Student: The target is an anti-sigma factor antagonist from Anaerotignum.

Target sequence: MELKFLKRNRTLIIKIDGEIDHHTCEVLRGETDRAFEKMGGKNIIFRMGGVSFMDSSGIGAIIGRYKNIQRLGGRIAVAEANERVEQIFRLSAMQSLIPSFPNIDLALEYVEGGKN

Starting binder: MKKLEFKVTEEQIQEYMKIVLKKFVEENLDAKEFDKIFDDVFHFYINPDGTVTVFFKYEDDDEDAVEMVEILEEVIEEN

Backbone model:
């Protein structure tokens, strides 16, 4: 699993490549929290185009960040999820809290269009 | 310590997760508590046949985990 971080305005974009499972999930949480603390911002986008596999551990990691972002008055979104990742989102009912978008531009419009 | 395993349908896990997520959001659990639940207590996997395996591992005095299990048992009984 590889992570790349990019900040645009008040949004931290997290590009995830590889597998999100019980073994990699702690690294995802730790590096995301560290990058957010270091780079700042208010919103998070998980860019999931390179994610080949995800289980319930990945859901926990994403929703845990939702609680942190919600307390800051920010927004969180998922972008570019493939069909397999979308299936886990549907089964977890995560889309009731965190919307999924087909591309990064739509996700940015959503997270930065909201009021602080 | 208890270890429980359930095999459920996609509809059952979806209904279950709606209840669980709503509960966590409304109860203001912090991120650390939520991370711990999904790391240590609760897992699910999508099986090759399309069913979902749900696994719990928790101590007998973990009231939140007991409640999570009871919710799933009720969802299973309703379907």
């Amino acid at each position: 699993m590889e992570l790349k971080f990019l900040k645009r305005n008040r949004t931290l974009i997290i590009k995830i490549d590889g597998e999100i499972d019980h073994h990699t999930c702690e690294v995802l949480r730790g590096e995301t929290d560290r990058a957010f603390e270091k780079m700042g911002g208010k919103n998070i986008i998980f860019r999931m185009g390179g994610v080949s596999f995800m289980d319930s551990s990945g859901i926990g990691a994403i929703i845990g960040r939702y609680k942190n972002i919600q307390r800051l008055g920010g927004r969180i979104a998922v972008a570019e999820a493939n069909e397999r990742v979308e299936q886990i989102f549907r089964l977890s009912a995560m889309q009731s809290l965190i919307p999924s978008f087909p591309n990064i531009d739509l996700a940015l419009e959503y997270v930065e269009g909201g009021k602080n | 310590m208890k270890k429980l395993e359930f095999k459920v349908t996609e509809e059952q896990i979806q209904e279950y997760m709606k209840i669980v997520l709503k509960k966590f959001v409304e109860e203001n659990l912090d991120a650390k508590e939520f991370d711990k639940i999904f790391d240590d207590v609760f897992h699910f996997y999508i099986n090759p046949d399309g069913t979902v395996t749900v696994f719990f591992k928790y101590e007998d005095d973990d009231e939140d985990a007991v409640e999570m299990v009871e919710i799933l048992e009720e969802v299973i009984e309703e379907n």

Tutor: All structures and binding effects here come from computation, not measurement.

Student: Binder F44, on a strand, lies against target S56, I88 and S92, its backbone hydrogen-bonded to S56. Is F44->T worth pursuing?

Tutor: No, it is predicted to bind worse. Threonine only grazes S56 and the backbone bonds disappear, so the ring probably helps seat this strand.

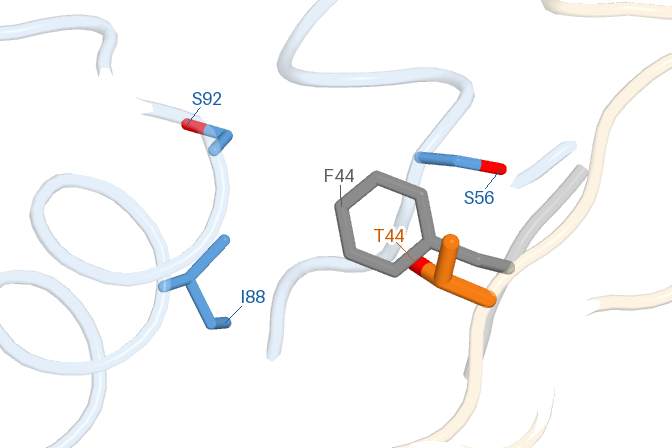
F44->T near target S56, I88 and S92, with the old side chain gray, the new one orange and target residues blue. Only one of the repeated predictions is pictured each time, with dashes for its possible hydrogen bonds; the discussion ignores those that don't recur across predictions.

Student: Binder A31 touches target G64 and D39 pairs with target R29, while L29 and F42 skim target K67 and S56. What should L29->F/A31->P/D39->E/F42->H do?

Tutor: It is expected to diminish binding greatly. No reliable complex emerges. Proline may disturb the second helix, but no substitution is isolated.

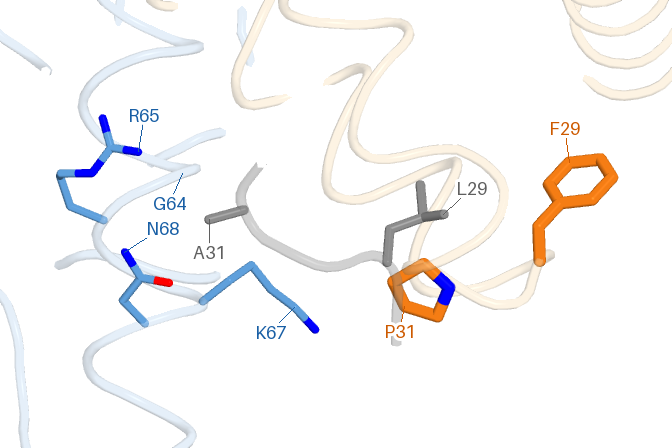
A31->P/L29->F overlaid on the parent's pose, near target G64, R65, K67 and N68.

Student: I13, in the binder's first helix, rests on target L91. Does I13->T gain or lose affinity?

Tutor: Neither; predicted affinity is about the same. Threonine still reaches L91, so a smaller branched residue seems sufficient.

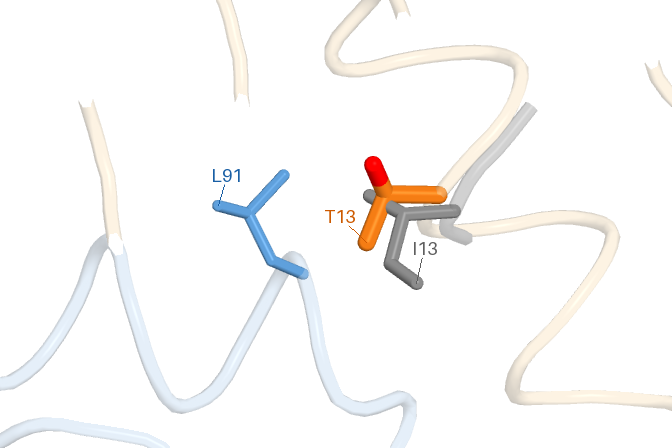
I13->T beside target L91.

Student: Besides that I13 contact, binder loop residues N28 and L29 brush target K67, and F42 brushes target S56. Does I13->A/N28->D/L29->V/F42->L make a better binder?

Tutor: No, a worse one in the model. D28 forms a salt bridge with K67 and V29's backbone bonds to it, but A13 scarcely reaches L91 and F44 loses its backbone pairing with S56. Those losses may outweigh the gains.

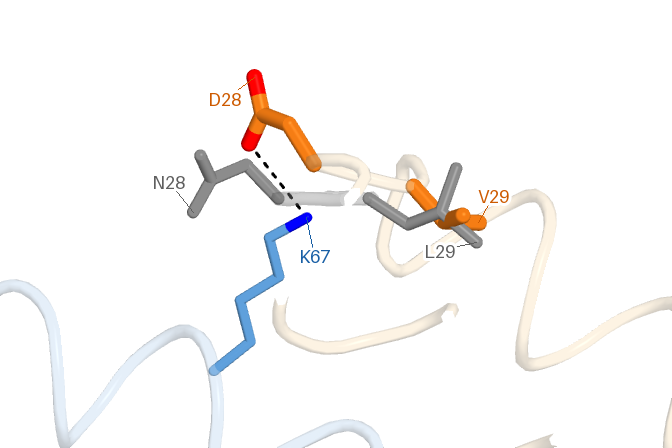
N28->D/L29->V beside target K67.

Student: Would F44->H hurt, given that phenylalanine's contacts with target S56, I88 and S92?

Tutor: Yes, it's predicted to hurt badly. Histidine touches only S56, without the backbone bonds. A smaller, more polar ring apparently cannot replace phenylalanine beside hydrophobic I88.

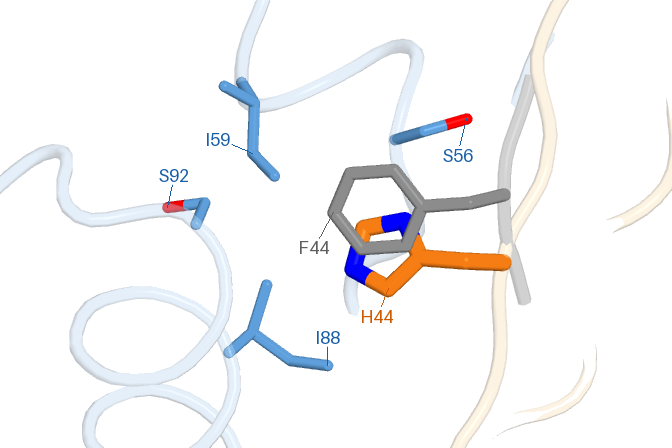
F44->H among target S56, I59, I88 and S92.

Student: M17, in the binder's first helix, meets target S92. Is M17->L worth pursuing?

Tutor: No, modelled binding is weaker. Leucine keeps that contact, but binder F44 loses its own with S92. Flexible, unbranched methionine may fit this shared space better.

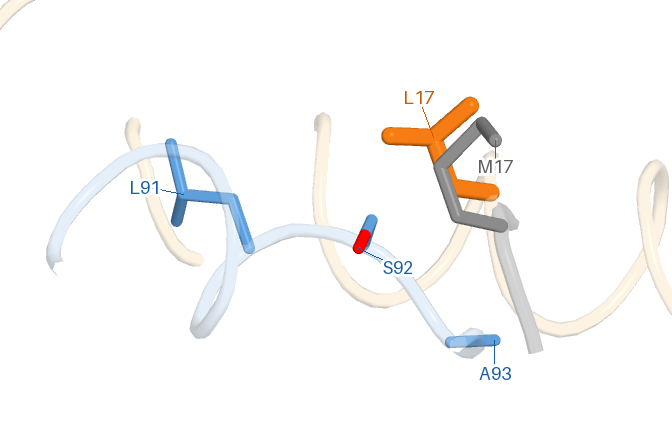
M17->L near target L91, S92 and A93.

Student: Binder K18, F24 and F42 graze target A93, K67 and S56 respectively, and F44 holds the strand contacts. What about K18->R/F24->Y/F42->K/F44->R?

Tutor: It is expected to diminish binding. Y24 gains hydrogen bonds to the target backbone at I63, G64 and K67, but R44 hardly touches S56. Losing phenylalanine is the likely cost, given the single substitutions there.

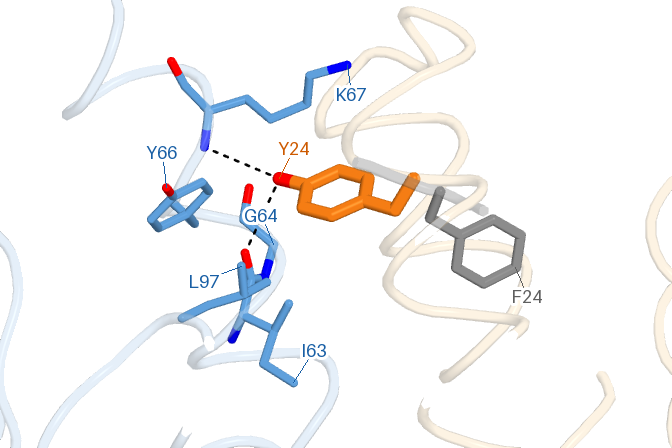
F24->Y near target I63, G64, Y66, K67 and L97.

Student: F38, in the binder's second helix, covers target I59 and G60. I13 meets target L91, V25 skims target K67 and L97, and L29 skims K67. Does I13->V/V25->Y/L29->E/F38->R gain or lose affinity?

Tutor: It loses predicted affinity. V13 keeps L91, Y25 leans on K67 and E29's backbone bonds to target R71, but R38 finds no lasting partner. Putting charge over a nonpolar patch is a plausible, unproven cause.

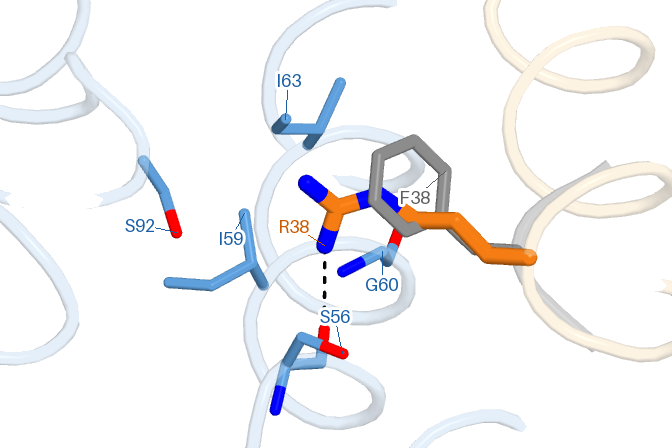
F38->R near target S56, I59, G60, I63 and S92.

Student: Does L29->E alone, at that light contact with target K67, make a better binder?

Tutor: No, it's computed to be much the same. Its backbone again bonds to target R71, with no salt bridge. This suggests the previous mutant's loss came from its other substitutions.

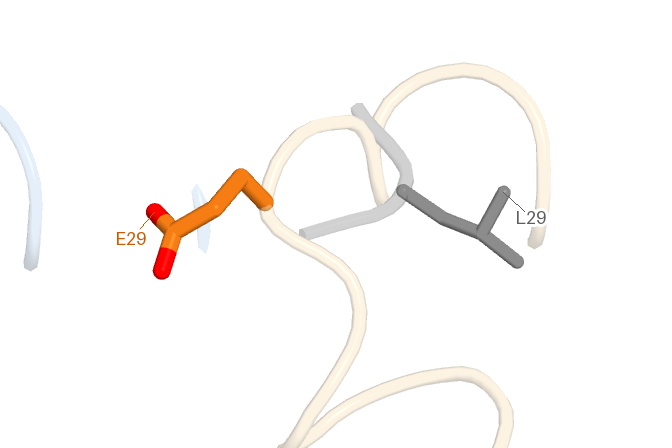
L29->E, with the old binder overlaid on the new pose and no target residue close enough to draw.

Student: D35, in the binder's second helix, forms salt bridges with target R29 and R65. Would D35->V hurt?

Tutor: Yes, it's predicted to hurt. Valine still touches R29 but cannot pair with either arginine, so the negative charge probably matters.

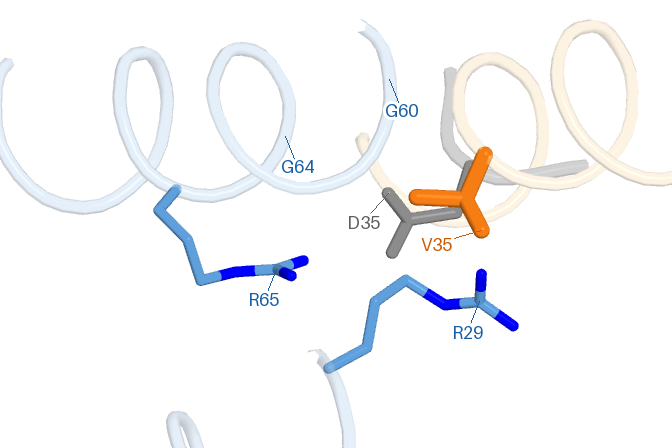
D35->V near target R29, G60, G64 and R65.

Student: Binder strand residue H43 lightly touches target H22, S56 and S57. Is H43->S worth pursuing?

Tutor: Not for binding, which is predicted to barely change. Serine still grazes S56, and histidine seemingly contributes little here.

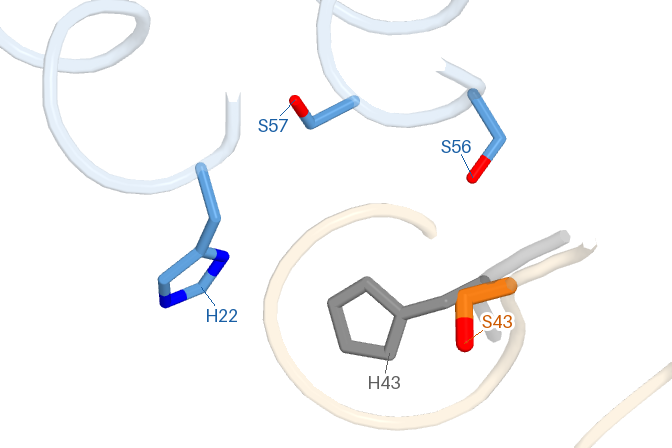
H43->S near target H22, S56 and S57.

Student: Binder M17 meets target S92, K18 grazes target A93, V25 grazes target K67 and L97, and Y45 has no stable partner. What do you expect from M17->R/K18->R/V25->P/Y45->L?

Tutor: Far weaker predicted binding. The model cannot place this mutant confidently, so there are no contacts to interpret. Proline in the first helix and charge at position 17 are both suspects.

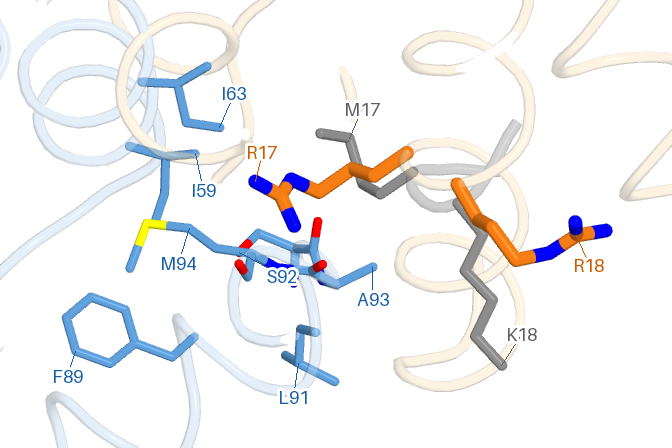
M17->R/K18->R overlaid on the parent's pose, near target I59, I63, L91, S92 and A93.

Student: Binder L21 sits against target I63 and A93, while K18, F24 and D30 skim target A93, K67 and R71. Does K18->Y/L21->Q/F24->L/D30->N gain or lose affinity?

Tutor: Neither, by prediction. Q21 trades nonpolar contacts for a hydrogen bond to target S92's backbone, perhaps an even exchange. Y18 still only skims A93, and L24 and N30 make no lasting contact.

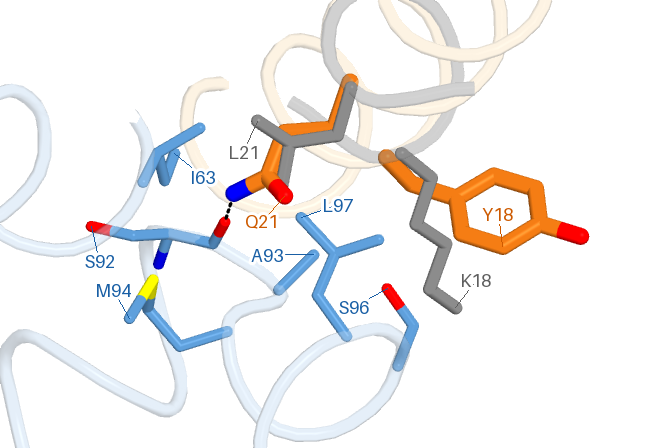
L21->Q/K18->Y near target I63, S92, A93 and L97.

Student: Binder E5 has no steady partner, K18 and N28 brush target A93 and K67, and A31 touches target G64. Does E5->K/K18->L/N28->D/A31->G make a better binder?

Tutor: Yes, the predictions say so, and it becomes the parent sequence. L18 settles against A93, D28 forms salt bridges with target K67 and R71, and G31's backbone bonds to target N68. K5 stays unengaged. Added nonpolar contact and charge pairing could both help, but none is isolated, and D28 also appeared in a weaker mutant.

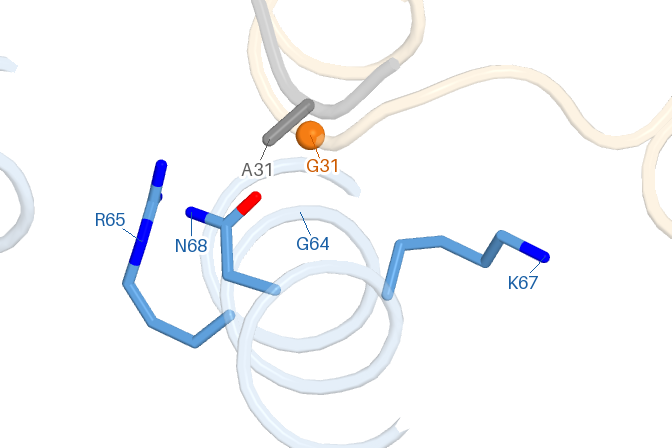
A31->G near target G64, R65, K67 and N68.

Student: In this parent, binder L21 contacts target I63, A93 and L97. Would L21->Y hurt?

Tutor: Yes, it's predicted to hurt. Tyrosine keeps those contacts, reaches target M94 and bonds to target S92's backbone, yet binder E10 and F38 lose their contacts with target Q87 and S56. Its bulk may shift the binder.

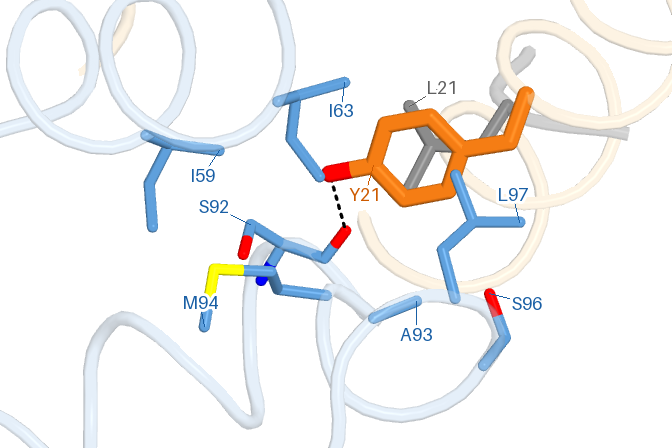
L21->Y among target I63, S92, A93, M94 and L97.

Student: Binder M17 meets target S92, L21 the I63 patch, D35 the arginines, and F44 S56 and I88. Is M17->W/L21->Y/D35->L/F44->Y worth pursuing?

Tutor: No, it is predicted to bind far worse. W17 reaches target I59 and Y21 spreads as before, but L35 forfeits the salt bridges. Y44 leaves I88 and bonds to target M54's backbone instead of S56. Crowding and lost charge pairing probably compound.

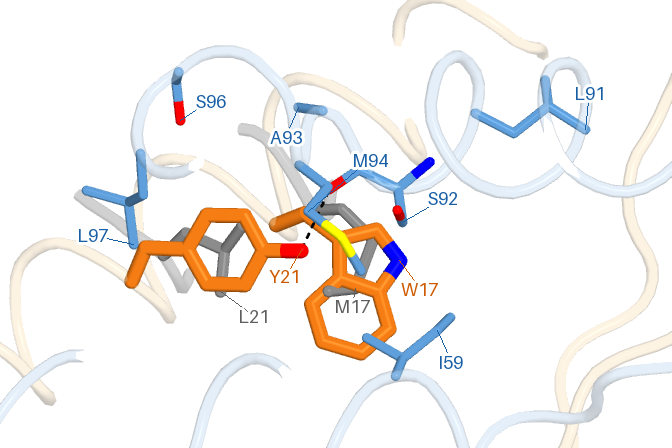
L21->Y/M17->W near target I59, S92, A93, M94 and L97.

Student: What is the expected effect of I13->L, where isoleucine rests on target L91?

Tutor: It is expected to diminish binding. Leucine still touches L91, but binder E10, F38 and I46 lose contacts with target Q87, S56 and I88. Branching next to the backbone, shared by isoleucine and threonine, may suit this spot better.

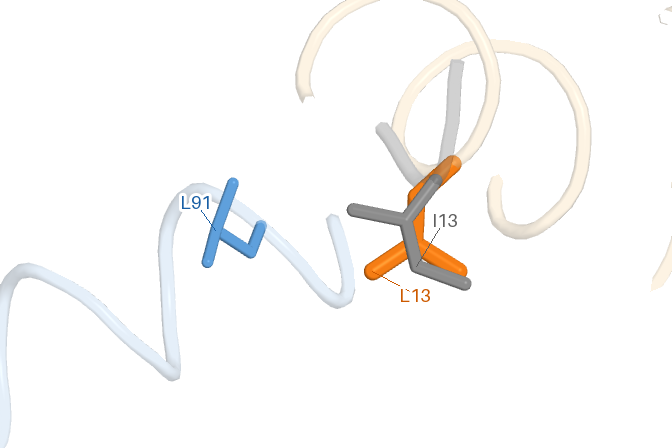
I13->L beside target L91.

Student: F34, in the binder's second helix, now lies against target I63 and K67. Does F34->I gain or lose affinity?

Tutor: It gains predicted affinity and is carried forward. Isoleucine keeps I63 and meets target G64 instead of K67, although E10 loses its bond to Q87. A compact side chain may nestle closer where glycine leaves the target helix flat.

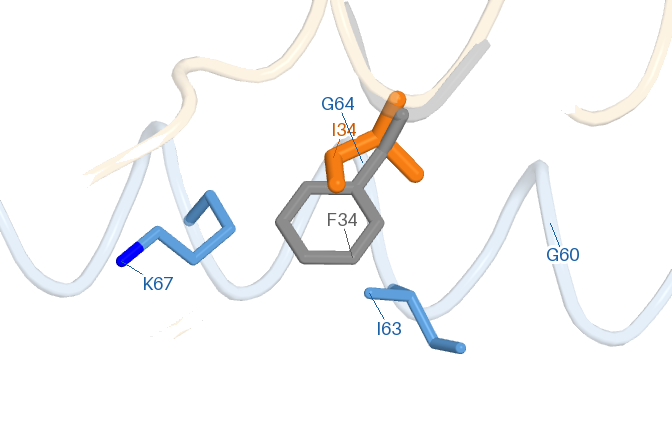
F34->I near target G60, I63, G64 and K67.

Student: Which design is best overall?

Tutor: That one, carrying E5->K/K18->L/N28->D/A31->G/F34->I. It has a confidently modelled interface and is predicted to bind far better than the start.

Final binder: MKKLKFKVTEEQIQEYMLIVLKKFVEEDLDGKEIDKIFDDVFHFYINPDGTVTVFFKYEDDDEDAVEMVEILEEVIEEN

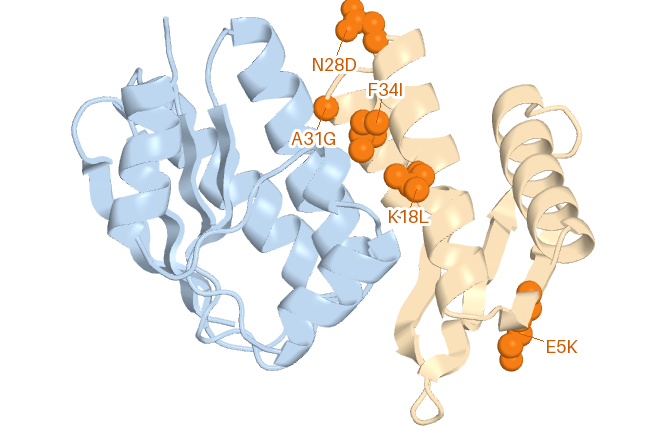
The final complex, with the target pale blue, the binder pale orange and side chains that differ from the start as orange spheres.

Student: What does this target want from a binder?

Tutor: The predictions favor nonpolar coverage of the target's I63 and I88 to A93 regions, bordered by acidic residues. On the binder, they favor F44 against S56 and I88, with its backbone bonds intact, plus I13 or T13, M17, a medium-sized residue at 21 and compact I34. F38 and I46 also cover that surface, though neither is tested alone.

Binder D35 should stay acidic for target R29 and R65, and D39 also pairs with R29. D28, facing target K67 and R71, is supported only as a group with K5, L18 and G31. Positions 29 and 43 look tolerant.

The predictions disfavor smaller or more polar residues at 44, leucine at 13 or 17, tyrosine at 21 and, less certainly, charge at 38 or proline in the helices.